# A nanobody against ribosomal protein S6

The starting design is a nanobody (VHH) of 122 residues that lays its long CDR3 loop along an exposed strand and a neighbouring helix of its target, ribosomal protein S6 from Saccharomycetales. All structures and binding effects described here come from computational prediction, not from measurement.

Target sequence: MLYEIVGIARAVGKETATKETIEVLKTIGKQIIDNRGVVRDIKSWGIRPLPKIMKKHGDSYLYGSFFYLKFDASPGVQSEISRILRVDRRMIRSTVVKLGGESLKNTM

Starting nanobody: QVQLQESGGGLVQAGGSLRLSCAASGTIFIIEDGGWYRQAPGKERELVASITDSGSTKYADSVKGRFTISRDNAKNTVYLQMNSLKPEDTAVYYCAVLVVILPDNPLIELYWGQGTQVTVSS

Residues are numbered sequentially along each chain, without an antibody numbering scheme. The binder's I108 and L110 form backbone hydrogen bonds with target S44 and I42, respectively, and framework W112 bonds to the backbone of target R40. Binder L98, V100 and I108 cover hydrophobic surface around target I22 and I42. On the helix, target K26 forms salt bridges with binder E32, D33 and D53, while target D34 pairs with binder K58. Each new design makes its changes to the best design so far and is compared with it.

## K58R, I101L and P103T

In CDR2, K58 pairs with target D34 while lying near the like-charged target K30. I101 and P103, in CDR3, have no lasting contact with the target. With all three changed, the modelled interaction gets stronger, and this becomes the best design so far.

R58 keeps both charge relationships and also rests against target I33, whereas L101 and T103 remain off the interface. Arginine's longer reach and broad guanidinium group may suit this spot, although the gain cannot be assigned to one change.

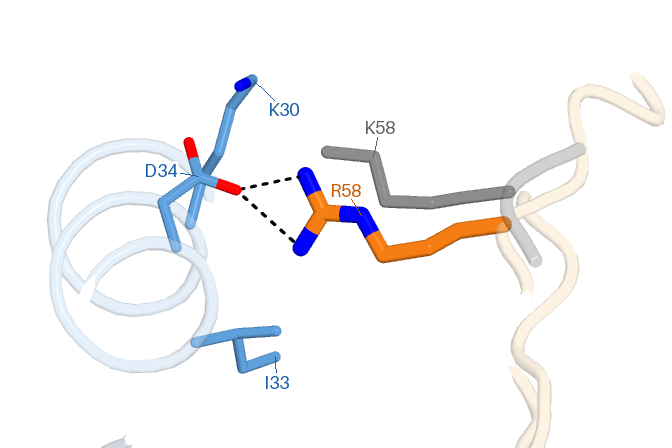
K58R beside target K30, I33 and D34, with the old side chain in gray, the new one in orange and target residues in blue. These views use one predicted model apiece and draw its polar contacts as dashes; the discussion ignores those that don't recur across predictions.

## L110Y

L110 in CDR3 lies against target V39, D41 and I42 and bonds to the I42 backbone. The tyrosine design scores far below the best so far and is discarded. No reliable binding pose emerges, possibly because a rigid aromatic ring cannot fit where leucine does without disturbing the paired backbones.

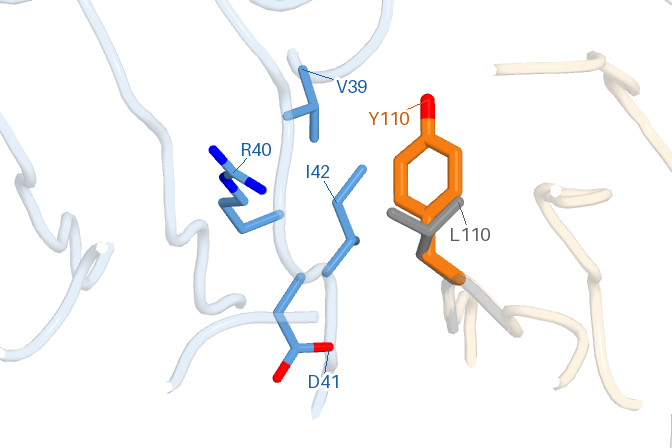
L110Y, superimposed on the earlier design's pose, with target V39, R40, D41 and I42.

## L98F

Near the base of CDR3, L98 touches target I42. Phenylalanine here weakens the modelled interaction, so leucine stays.

The binder shifts, and F98 meets the target helix at K26, G29, K30 and I33. Binder D33 gains packing against the two lysines, but binder E32 leaves target I22 and approaches the like-charged target E23. Binder D104 and N105 also lose contacts with target K14 and G46, respectively. The larger ring seems to find room at the expense of the surrounding fit.

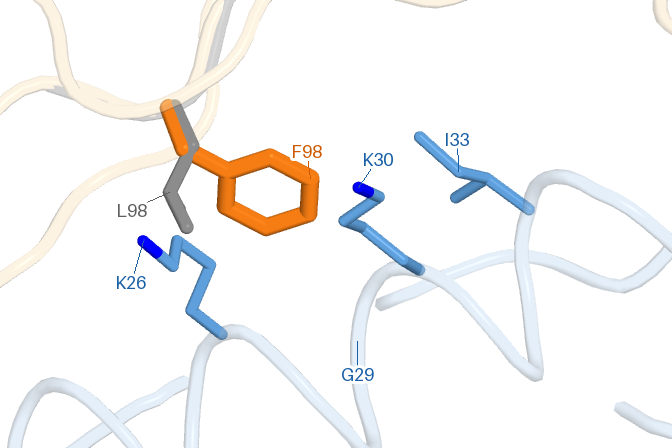
L98F with target K26, G29, K30 and I33, the old binder superimposed on the new pose.

## R58Q, L98I and I108L

Binder R58 contacts target I33 and D34, L98 touches target I42, and I108 sits against target T21, I22 and L25 while bonding to S44. The modelled interaction becomes much weaker, and none of the changes is kept.

The complex has no dependable pose. Glutamine removes a charge, and the leucine and isoleucine swaps move a branch point within the side chain. Either kind of change could matter, and this design does not separate them.

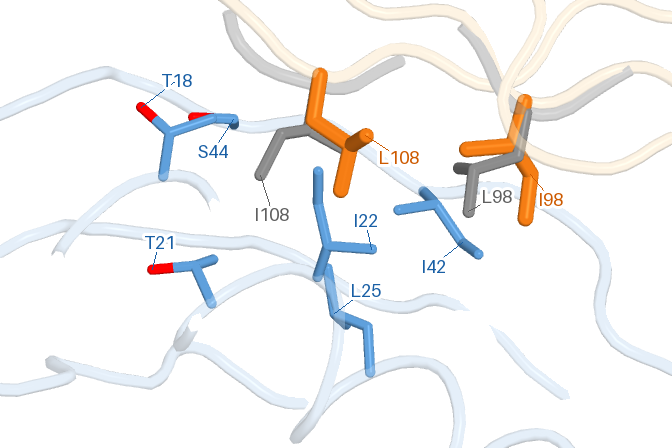
I108L and L98I with target T18, T21, I22, L25, I42 and S44.

## E32D, D33N and R58N

In CDR1, E32 lies against target I22 and K26, and both it and D33 form salt bridges to that lysine. R58 supplies the bridge to target D34. This combination scores far below the best design so far and is set aside.

D32 keeps its bridge and its contact with I22, but N33 only grazes K26, and N58 has no stable partner. Binder D53 also loses its bridge to K26, while binder I108 gains packing on target S44. The loss of charge pairing along the helix is a plausible cause.

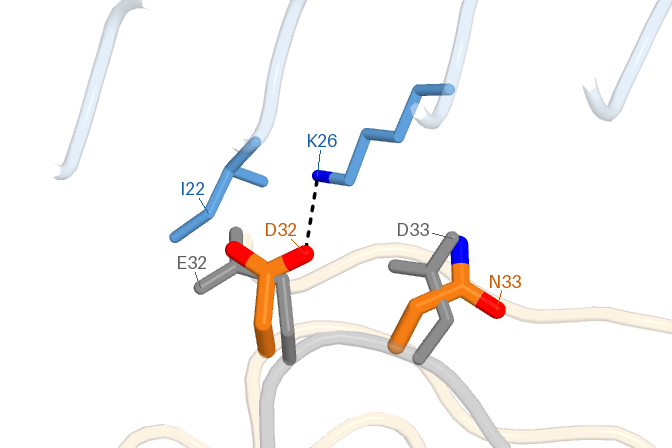
E32D and D33N with target I22 and K26.

## L98S and L110R

Both binder leucines touch target I42, and L110 also covers target V39 and D41. Replacing them makes the modelled interaction far weaker, so both are retained. The prediction finds no convincing pose. A small polar serine and a long charged arginine are probably poor cover for this hydrophobic patch, though their separate effects are unknown.

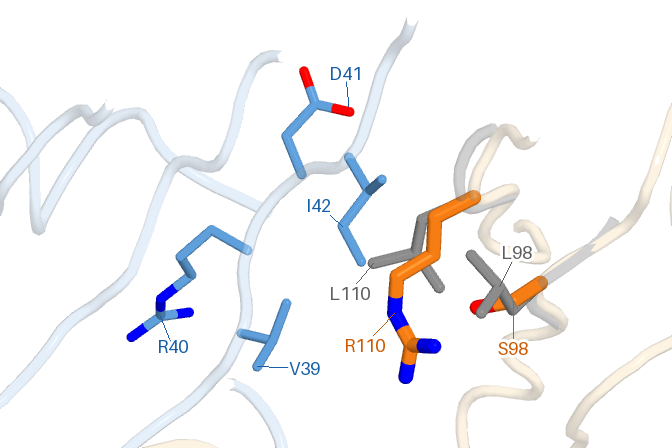
L110R and L98S, overlaid on the earlier design's pose, with target V39, R40, D41 and I42.

## I28D

I28 in CDR1 makes no persistent contact with the target. The aspartate design scores above the best so far and takes its place.

D28 makes no such contact either, so the contacts do not explain the gain. An effect on loop shape or a longer-range attraction to the target's lysines is possible.

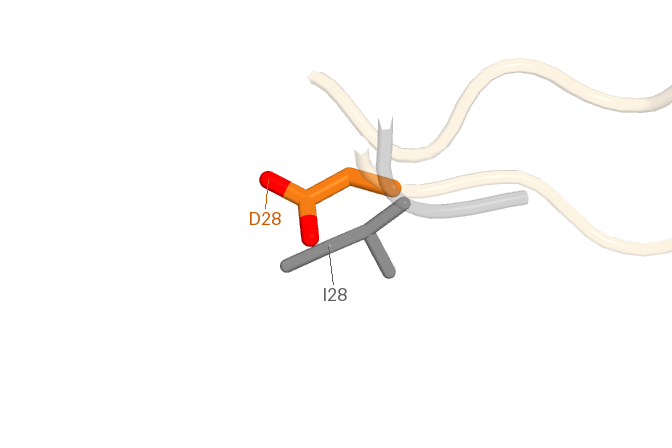
I28D, with no target residue close enough to be drawn.

## N105D and L110Q

Binder N105 rests on target G46 and I47 and hydrogen-bonds to the I47 backbone, while L110 lies further along the strand at target V39, D41 and I42. Together the changes greatly weaken the modelled interaction and are dropped.

No pose is predicted with confidence. Aspartate lacks asparagine's side-chain hydrogen-bond donor, and glutamine puts a polar amide on a largely nonpolar contact, so either may contribute.

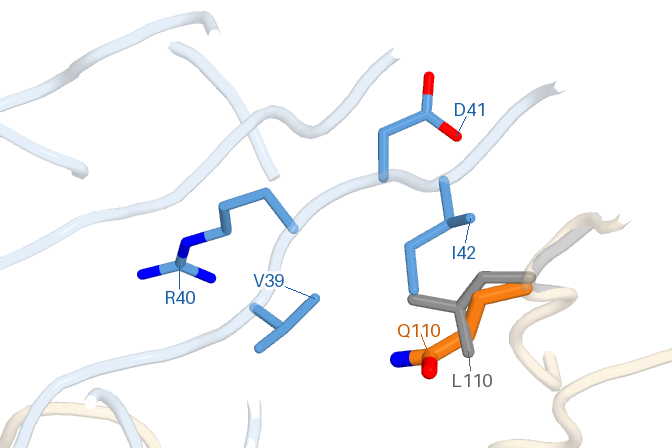
L110Q, placed on the earlier design's pose, with target V39, R40, D41 and I42.

## D53S

D53 in CDR2 forms a salt bridge with target K26. The serine design scores about level with the best so far, and D53 is kept.

S53 only brushes the lysine. The bridge appears dispensable in this setting, perhaps because binder E32 and D33 already offer K26 negative charge.

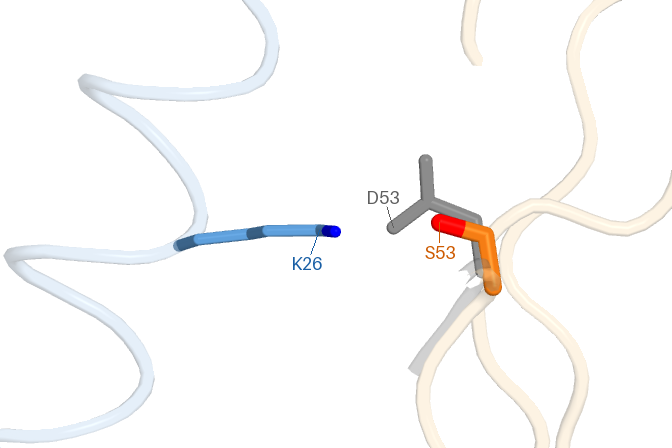
D53S with target K26.

## L98V, D104A and P106S

Within CDR3, L98 touches target I42, D104 makes a backbone hydrogen bond with target K14, and P106 skims target K14, T18, S44 and G46. The resulting design falls far below the best so far and is not carried forward.

V98 scarcely reaches I42, A104 preserves the hydrogen bond, and S106 settles against T18. Binder L110 gains contact with target R40, while binder L107 leaves target W45. The shorter side chain at 98 and the loss of proline's rigidity are both reasonable suspects.

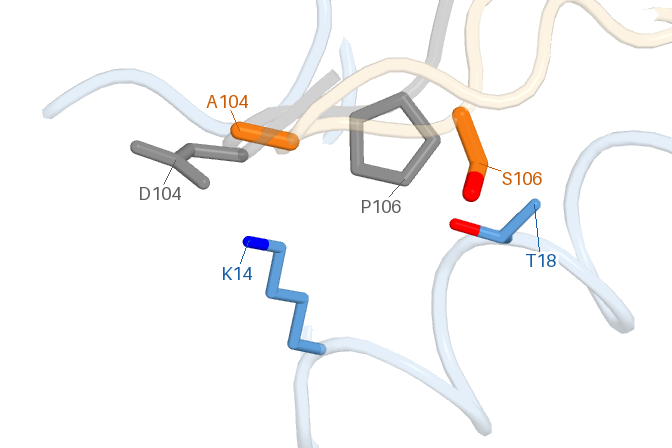
P106S and D104A with target K14 and T18.

## R58Q

Binder R58, which bridges to target D34 near target K30, is here changed alone. The modelled interaction gets much weaker, and arginine stays.

The pose moves, leaving Q58 with only a glancing contact to target K105. Glutamine can form hydrogen bonds but has no charge, which suggests that the ion pair with D34 helps hold the binder in position. Its loss could also account for much of the decline in the earlier designs carrying Q58 or N58.

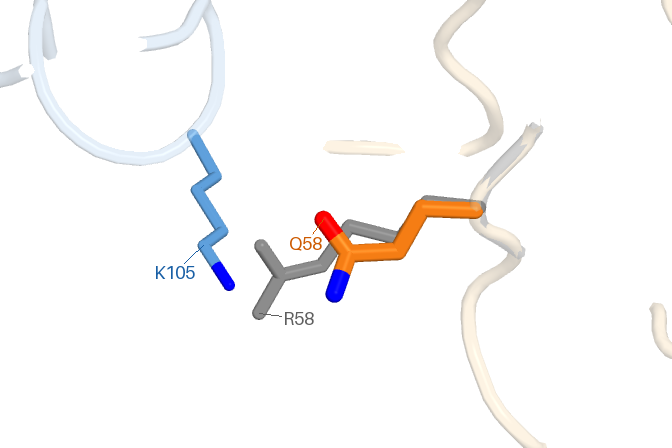
R58Q with target K105, the old binder overlaid on the new pose.

## E109T and L110E

In CDR3, E109 lightly touches target I42 and K43, and L110 covers target V39, D41 and I42. This pair scores far below the best design so far and is rejected.

The binder has no reliable placement. Glutamate at 110 would replace nonpolar packing with a negative charge near target D41, a likely penalty, although a contribution from T109 cannot be excluded.

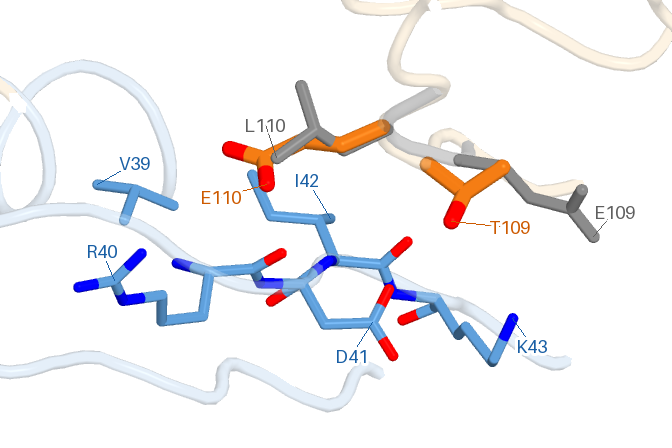
L110E and E109T, superimposed on the earlier design's pose, with target V39, R40, D41, I42 and K43.

## R58K and L110V

The binder residue paired with target D34 returns to lysine, and the leucine lying on target V39, D41 and I42 shortens to valine. The modelled interaction weakens sharply, so neither change is adopted.

No trustworthy pose remains. Since K58 formed the salt bridge in the starting design, suspicion falls mainly on valine, which may be too short to fill leucine's place.

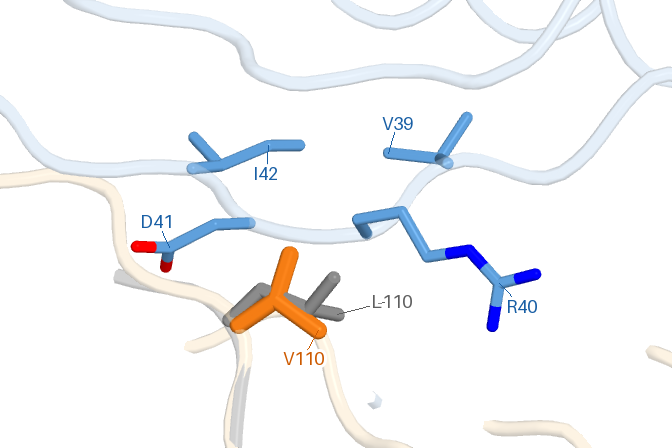
L110V, overlaid on the earlier design's pose, with target V39, R40, D41 and I42.

## P106V, I108F and L110V

Binder P106 makes only light contacts, I108 lies against target T18, T21, I22 and L25, and L110 covers the target strand around I42. The design scores far below the best so far, which is unchanged.

The prediction does not settle on a pose. All three replacements are hydrophobic, suggesting that nonpolar character is not enough when the size and shape of these CDR3 residues change together.

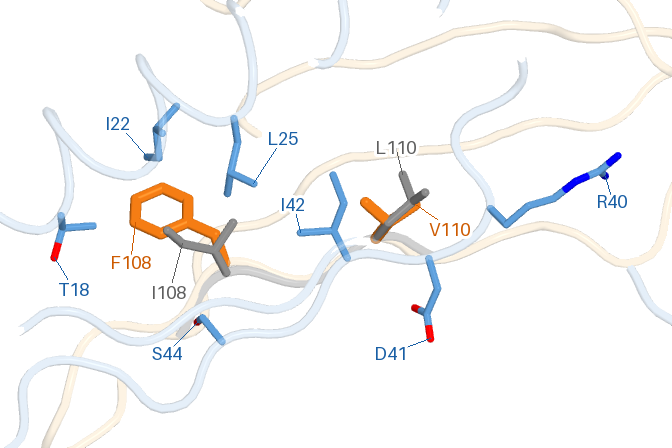
I108F and L110V, placed on the earlier design's pose, with target T18, I22, L25, R40, D41, I42 and S44.

## L98E

Here glutamate alone replaces the binder leucine that touches target I42. A far weaker modelled interaction results, and L98 is retained. There is no credible pose, probably because a carboxylate is costly to bury against isoleucine, even with target K26 nearby.

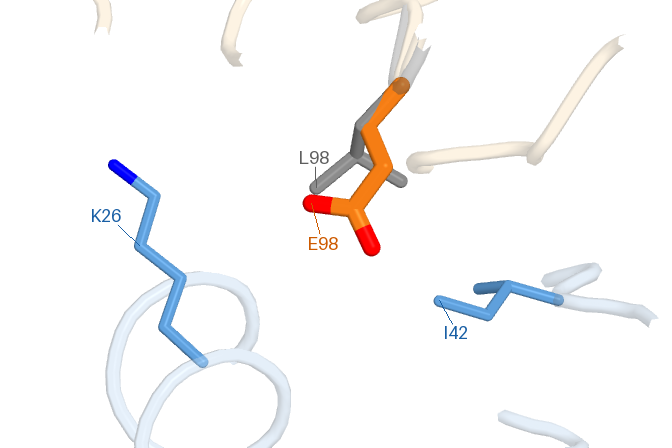
L98E, superimposed on the earlier design's pose, with target K26 and I42.

## D33Y, L107N and L110F

Binder D33 bridges to target K26, L107 rests on target W45, and L110 lies against target V39, D41 and I42. With these changes the design scores far below the best so far and is abandoned.

No dependable pose is available to apportion the loss. A ring at 110 does, however, recall L110Y, which was enough by itself to unsettle the predicted complex.

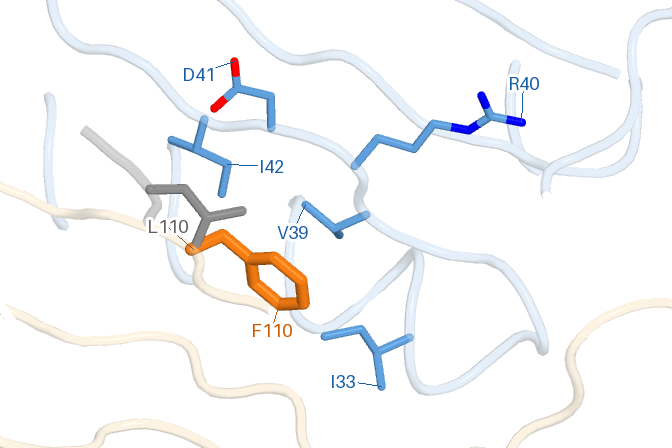
L110F with target I33, V39, R40, D41 and I42.

## E32D and D33N

Binder E32 touches target I22 and K26, and both it and D33 form salt bridges with K26. Changing these two, with R58 in place, strengthens the modelled interaction and gives a new best design so far.

D32 still packs against K26 and bridges to it, while N33 has no lasting contact. CDR3 also rearranges: binder N105 gains contact with target T18 and a hydrogen bond to the backbone of target A17, and binder P106 meets target T16. In exchange, N105 gives up target G46 and its bond to I47, and binder L107 leaves target W45.

The gain may come from this reseating of the loop, though neither change is tested alone. The same pair fared badly alongside R58N, which points again to position 58, with the caveat that the earlier design also lacked I28D.

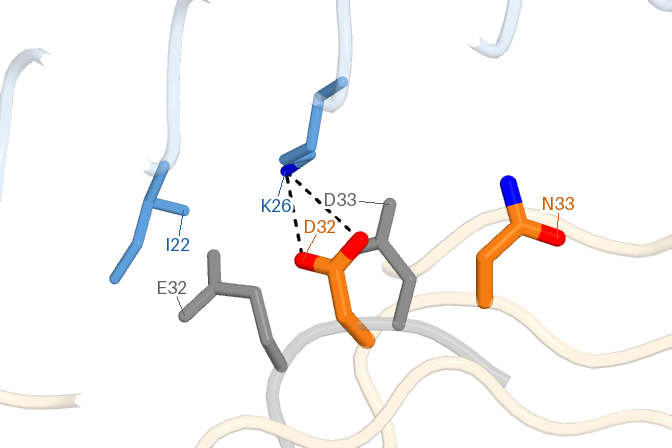
E32D and D33N with target I22 and K26.

## L110W

Binder L110 now covers target V39, R40, D41 and I42, still bonding to the I42 backbone. The tryptophan design scores far below the best so far, and leucine remains. As with tyrosine, no reliable pose is found, consistent with a site that cannot accommodate a large ring.

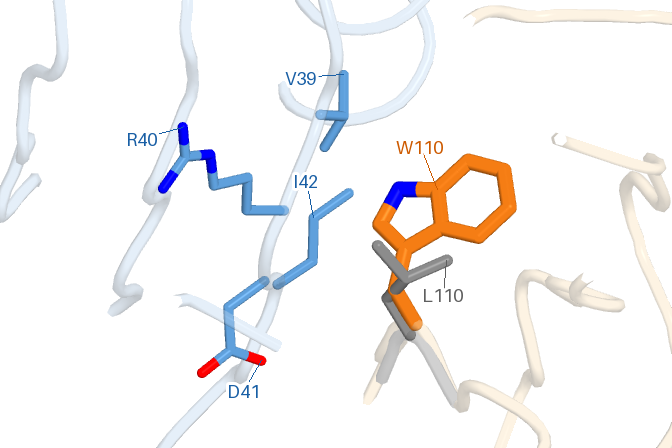
L110W, overlaid on the earlier design's pose, with target V39, R40, D41 and I42.

## The final design

The best design overall carries I28D, E32D, D33N, K58R, I101L and P103T. It scores far above the starting design, and its interface is predicted with confidence.

Final nanobody: QVQLQESGGGLVQAGGSLRLSCAASGTDFIIDNGGWYRQAPGKERELVASITDSGSTRYADSVKGRFTISRDNAKNTVYLQMNSLKPEDTAVYYCAVLVVLLTDNPLIELYWGQGTQVTVSS

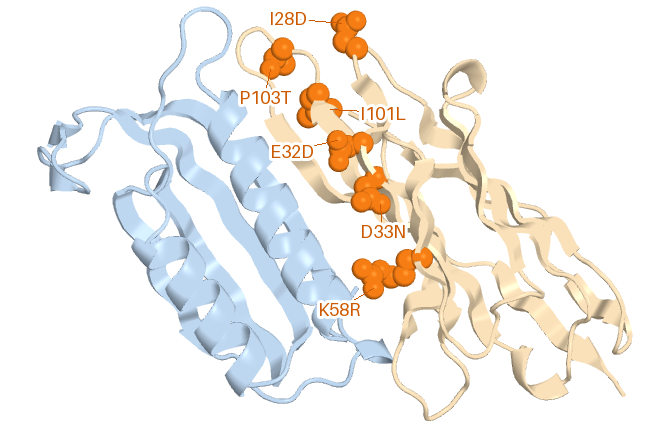
The whole final complex, with the target in pale blue, the binder in pale orange and the side chains that differ from the start as orange spheres.

## What the target wants from a binder

The predictions favor a CDR3 that pairs with the target strand, with binder I108 and L110 bonded to target S44 and I42, and W112 to the backbone of target R40. Leucine is preferred at binder positions 98 and 110. At 98, both a ring and a charge weaken the modelled interaction. At 110, tyrosine and tryptophan each do so alone, and every combination that replaces the leucine loses a reliable pose. Isoleucine at 108, against target I22, is also worth keeping, though it was changed only alongside other residues.

On the helix, the predictions favor a positive side chain at binder position 58 facing target D34, with arginine in the best design, and an acidic partner for target K26, supplied by binder D32 and D53. Not every bridge to that lysine appears necessary, since the one from 33 is absent in the best design and the one from 53 could be removed with little effect while E32 and D33 were present. The changes to avoid are those that neutralize position 58 or alter the size or polarity of the leucines against target I42.